The surface this nanobody covers on CheD, a probable chemoreceptor glutamine deamidase from Methanomicrobiales, is mostly loops, with greasy side chains, exposed backbone and a few positive charges. All structures and changes in binding here are predictions, not measurements.

Target: MADPVPPNGQTAMIGIGEYRVGSFPMMTIGLGSCIGLTLYDDSLKVGAMVHIMLPESAGREDRPGKYADTAIPLLLKELGAHGCKSRSLVAKMAGGACMFEYFGTNLNIGERNAEKVRALLKEHNIPLIKEDVGGKVGRSVTFHPASGGKVNVRRADGTTGVL

Starting binder: QVQLVESGGGSVQPGGSLRLSCVVSGYSISYFLMGWFRQVPGKGLEWVSGILDLLGETYYADSVKGRFTISQDNAKNTVYLQMNSLKPEDTAMYYCAAYNPFIWTPDKNYYWGKGTQVTVSS

Numbering is sequential along each chain, not an antibody scheme. Every change is in the binder.

## Two CDR2 positions

Would you keep leucine 52 to histidine with tyrosine 59 to glutamine? Drop them; predicted binding suffers badly. The original residues lie against target Ile109 and Leu107 respectively, while the variant cannot be placed reliably. Polar replacements may suit this greasy patch poorly, though neither is tested alone.

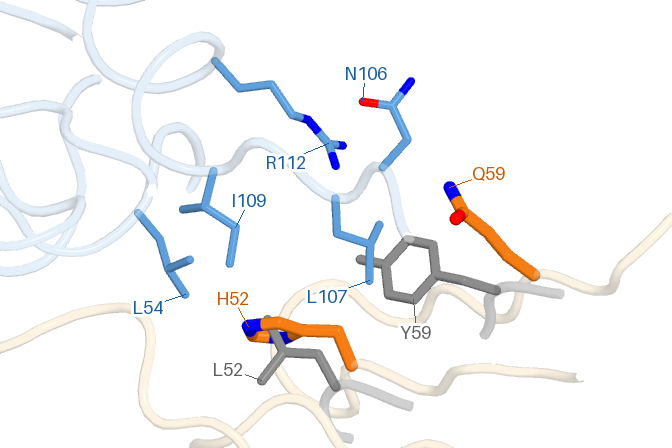
Histidine 52 and glutamine 59 near target Leu107 and Ile109, with old side chains gray, new ones orange and target residues blue. Only one of the repeated predictions is pictured each time, with dashes for its possible hydrogen bonds; only those that persist from model to model count as bonds in the text.

## A pair of tyrosines

Would tyrosine 31 to glycine with tyrosine 110 to phenylalanine leave binding unaffected? Essentially yes, as modelled. In CDR1, glycine gives up contact with target Met53 and a hydrogen bond to Lys66. In CDR3, phenylalanine trades a hydrogen bond to target Met99's backbone for packing on Phe100 and Phe103.

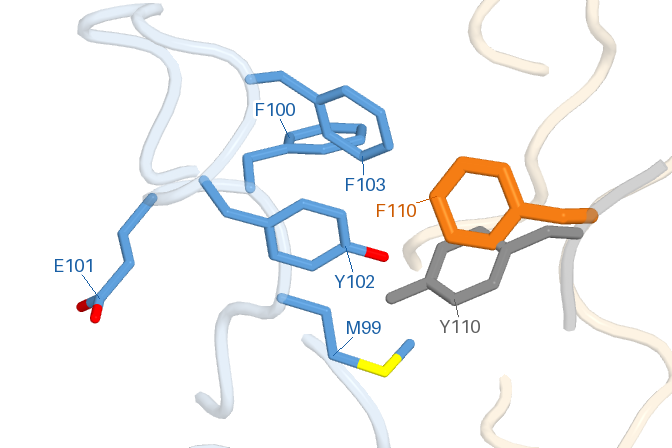
Tyrosine 110 to phenylalanine beside target Met99, Phe100 and Phe103.

## Position 31 alone

How does tyrosine 31 to arginine alter the interaction? The computed interaction hardly shifts. Arginine finds no lasting partner, so the tyrosine's contacts with target Met53 and Lys66 appear dispensable.

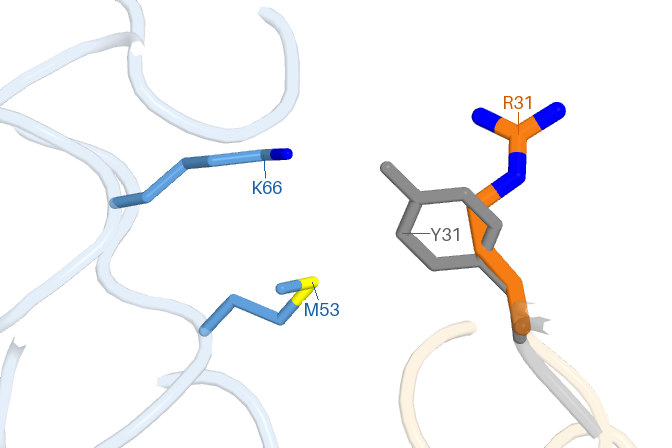
Tyrosine 31 to arginine near target Met53 and Lys66.

## The CDR3 proline

Is the proline 101 to aspartate variant a stronger binder than the working design? No, it is predicted to be weaker. Aspartate keeps the backbone bonds to target Ser33 and adds hydrogen bonds to Ser33 and Met99's backbone, but loses Ile109. The new bonds probably cannot repay stripping water from a charge.

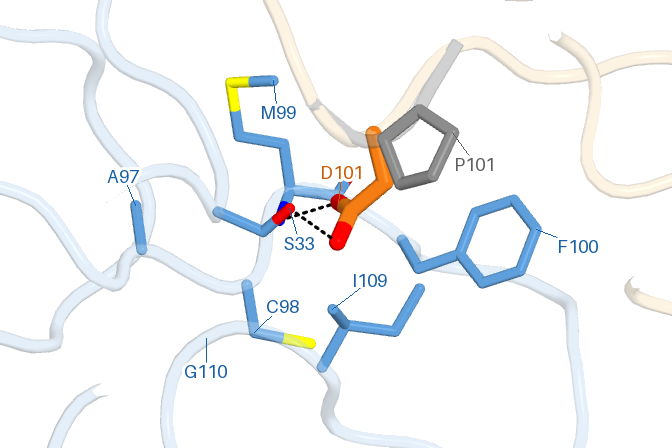
Proline 101 to aspartate among target Ser33, Met99 and Ile109.

## Position 102

Would you keep phenylalanine 102 to alanine? Drop it; expected binding falls sharply. This CDR3 ring nestles among target Cys34, Met53, Leu54 and Ile109 while its backbone bonds to Gly32 and Ser33. With only a methyl group, no dependable binding arrangement emerges, suggesting that the ring is an anchor.

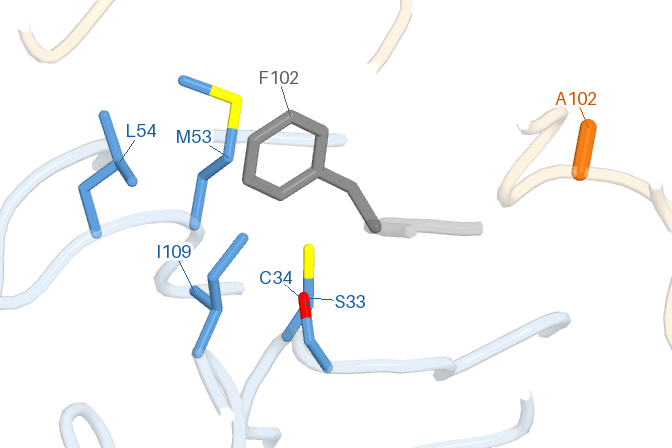
Phenylalanine 102 to alanine, overlaid on the earlier design's pose, near target Cys34, Met53, Leu54 and Ile109.

## Along CDR2

Would leucine 52 to glutamate with glutamate 57 to proline leave binding unaffected? No, predicted binding drops steeply, and the binder's placement becomes uncertain. A charge replaces the leucine touching target Ile109, while proline removes the salt bridge to Arg112 and restricts the backbone. Either could be responsible.

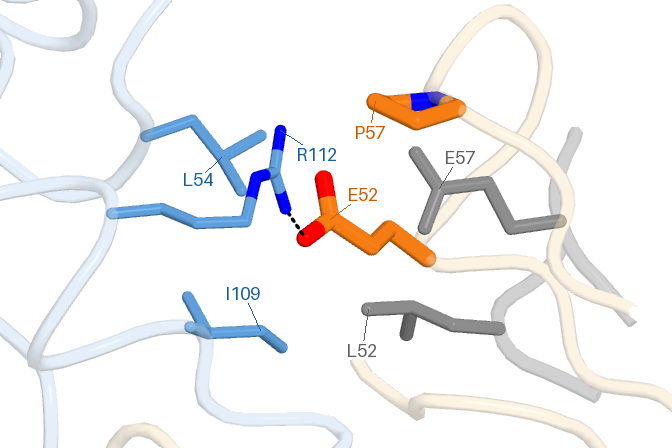
Glutamate 52 and proline 57 near target Ile109 and Arg112.

## Position 99

How does tyrosine 99 to glutamine alter the interaction? It stays about the same in the model. This CDR3 residue still touches target Phe100 but loses its packing and hydrogen bond with Met99, which apparently contribute little.

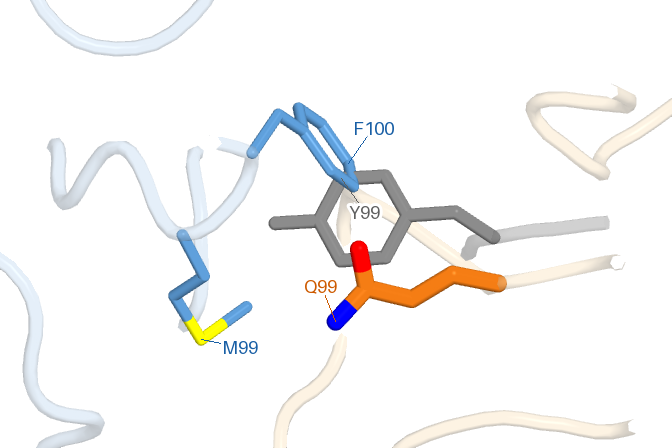
Tyrosine 99 to glutamine beside target Met99 and Phe100.

## Two CDR3 positions

Do tyrosine 99 to phenylalanine and proline 101 to isoleucine make a stronger binder? Yes, predicted binding is stronger, and this becomes the working design. Phe99 leaves target Met99 and meets Phe100, Tyr102 and Phe103. Ile101 retains target Ser33 and Ile109 and adds Phe100. Binder Trp47 and Phe102 lose target Gly104 and Ile109 respectively. Better burial of the target's aromatic loop plausibly explains the gain, but the credit cannot be divided.

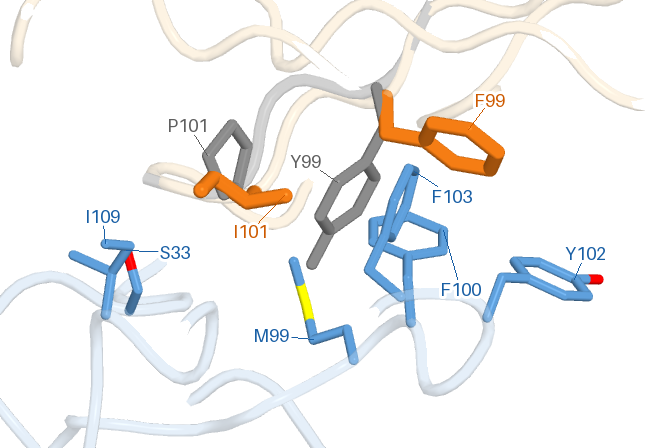
Phenylalanine 99 and isoleucine 101 by target Phe100, Tyr102, Phe103 and Ile109.

## Positions 33 and 102

Would you keep leucine 33 to methionine with phenylalanine 102 to tryptophan? Drop them; modelled binding suffers. Methionine preserves CDR1's contacts with target Phe103 and Leu107. Tryptophan gains target Ile109 but loses its packing and backbone bond with Cys34, perhaps because the larger ring fits differently. Binder Tyr31 also loses its bond to target Lys66.

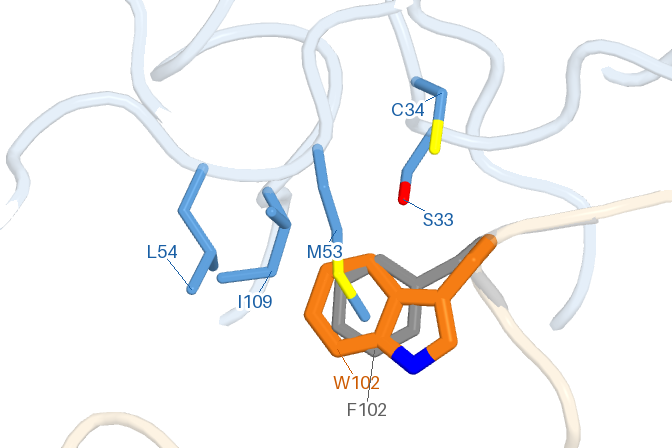
Phenylalanine 102 to tryptophan near target Cys34, Met53, Leu54 and Ile109.

## Position 33 alone

Would leucine 33 to isoleucine leave binding unaffected? No, computed binding drops. Target Phe103 and Leu107 remain in contact. Binder Tyr31's bond to target Lys66 disappears, but that seemed dispensable earlier, so the contacts do not explain the result.

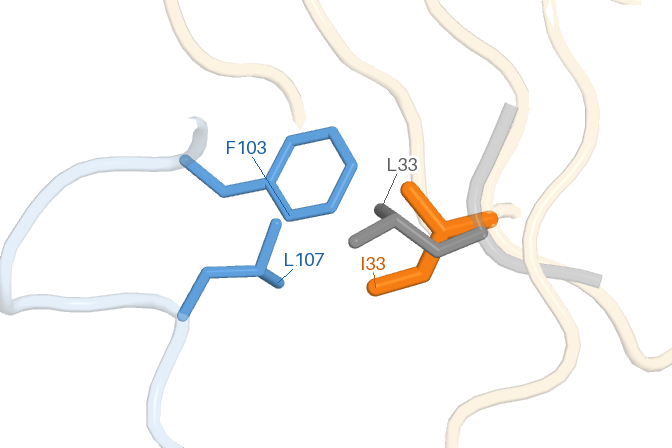
Leucine 33 to isoleucine against target Phe103 and Leu107.

## Positions 31 and 55

How do tyrosine 31 to phenylalanine and leucine 55 to phenylalanine alter the interaction? It is predicted to be greatly diminished. Phe31 keeps target Met53 but cannot bond to Lys66. In CDR2, Phe55 reaches beyond target Leu54 to Pro55, Ile109 and Arg112, while binder Phe102 stops packing on target Cys34. Given position 31's earlier tolerance, bulk at 55 is the likelier cause.

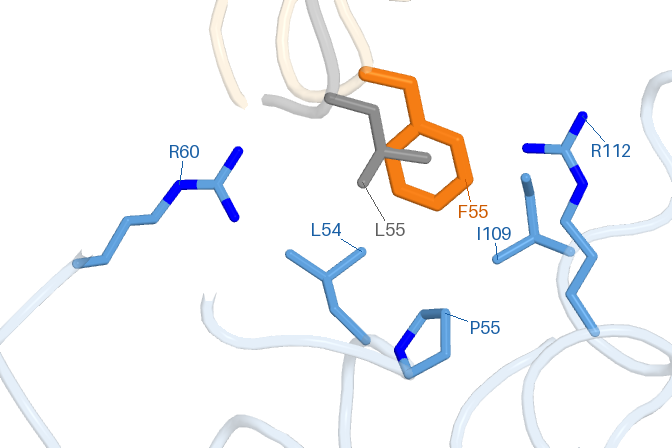
Leucine 55 to phenylalanine among target Leu54, Pro55, Ile109 and Arg112.

## Positions 54 and 57

Do leucine 54 to tyrosine and glutamate 57 to aspartate make a stronger binder? No, a much weaker one is expected. Tyrosine keeps CDR2's backbone bond to target Arg60, adds packing on Met53, Leu54 and Arg60, and hydrogen-bonds to Tyr67. The shorter aspartate still pairs with target Arg112. These contacts leave the decline unexplained.

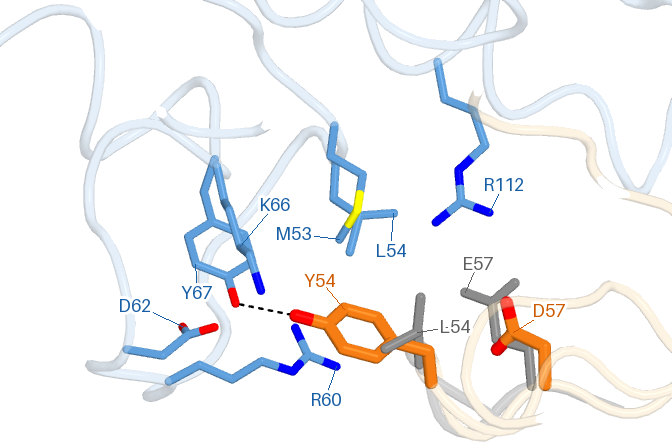
Tyrosine 54 and aspartate 57 near target Arg60, Tyr67 and Arg112.

## The CDR3 rings

Would you keep phenylalanine 102 to glycine with tryptophan 104 to leucine? Drop them; predicted binding weakens. Glycine only grazes the target, and both it and binder Ile101 lose their backbone bonds. Leucine holds target Gly30 and Met99 but swaps Gly138 and Ala156 for Leu31 and Gly32. New contacts elsewhere apparently cannot compensate.

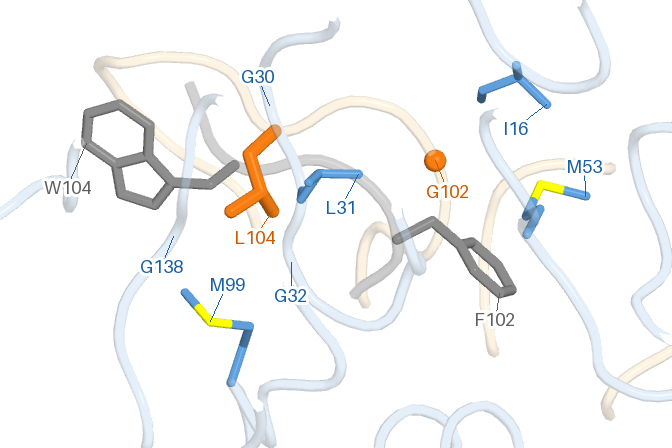
Glycine 102 and leucine 104 near target Gly30, Met53, Met99 and Gly138.

## Positions 33 and 54

Would leucine 33 to valine with leucine 54 to arginine leave binding unaffected? No, modelled binding falls heavily. Valine still touches target Phe103 and Leu107. Arginine gains Met53 and a salt bridge with Asp62 on the target, but approaches its positive Lys66. Repulsion may contribute, as may valine, which branches near the backbone like the earlier isoleucine.

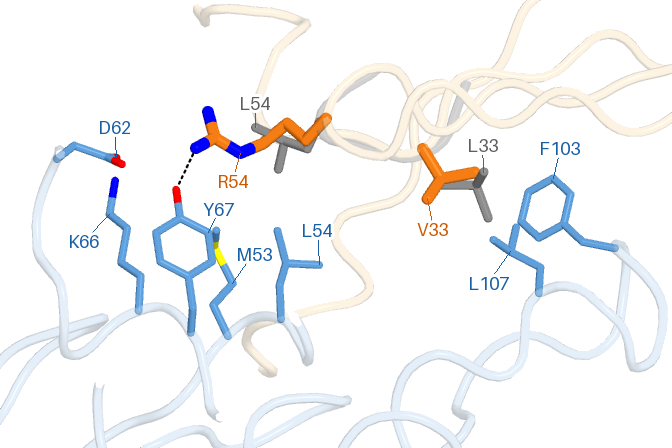
Valine 33 and arginine 54 near target Asp62, Lys66, Phe103 and Leu107.

## The CDR3 phenylalanines

How do phenylalanine 99 to leucine and phenylalanine 102 to glutamine alter the interaction? The computed interaction is diminished. Leucine exchanges target Tyr102 for Met99. Glutamine touches only target Ile16 and Met53, the binder shifts, and the backbone bonds from positions 101 and 102 vanish. Losing the anchoring ring again seems the likelier cause.

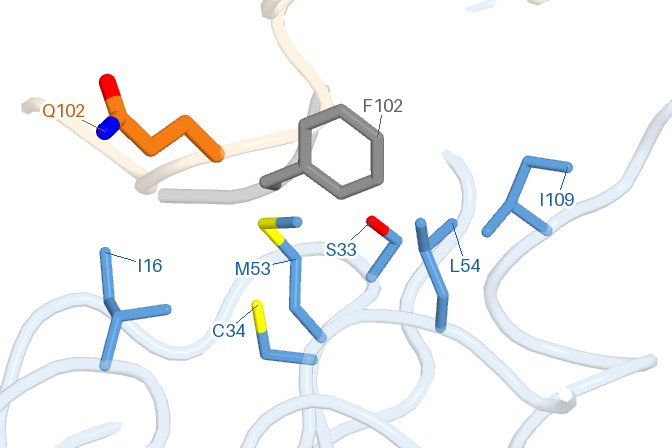
Phenylalanine 102 to glutamine near target Ile16, Ser33 and Met53.

## Position 55 alone

Is the leucine 55 to isoleucine variant a stronger binder than the working design? Yes, it is predicted to be stronger, and it is carried forward. Both side chains rest on target Leu54, so the contacts offer no explanation; isoleucine's branching may simply fit better.

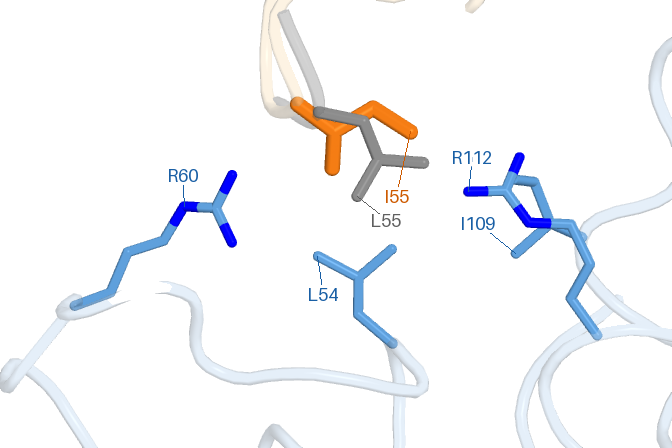
Leucine 55 to isoleucine beside target Leu54.

## What the target wants

The best design combines leucine 55 to isoleucine, tyrosine 99 to phenylalanine and proline 101 to isoleucine. Its predicted binding is far better than the starting binder's, with moderate confidence in the interface.

Final binder: QVQLVESGGGSVQPGGSLRLSCVVSGYSISYFLMGWFRQVPGKGLEWVSGILDLIGETYYADSVKGRFTISQDNAKNTVYLQMNSLKPEDTAMYYCAAFNIFIWTPDKNYYWGKGTQVTVSS

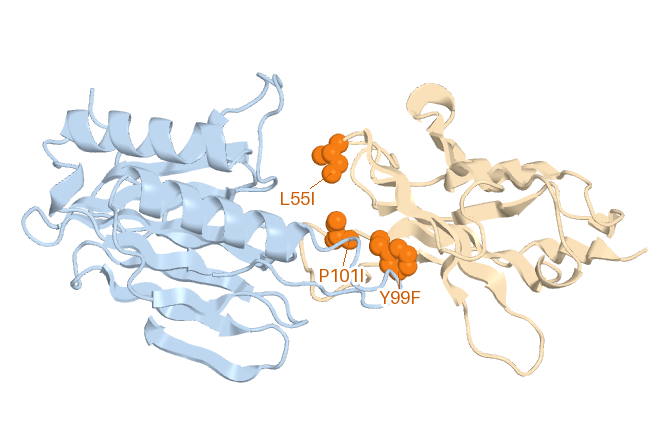
The final complex, target pale blue and binder pale orange, with changed side chains as orange spheres.

The predictions favor a hydrophobic CDR3 whose backbone pairs with the target's Gly30 to Cys34 stretch. Binder Phe102 has the clearest claim to carry the interface, since every variant replacing it fares worse. Binder Phe99 and Ile101 together suit the target's aromatic loop, while position 31 tolerates very different residues.

Around this core, they favor binder Leu33 and Ile55. Binder Leu52, Leu54, Glu57, Tyr59 and Trp104 are also worth retaining, though each is changed only in pairs. They discourage a negative charge at 101, isoleucine at 33 and, less certainly, polar residues at 52 or bulk at 54 and 55. Extra contacts alone do not promise better predicted binding.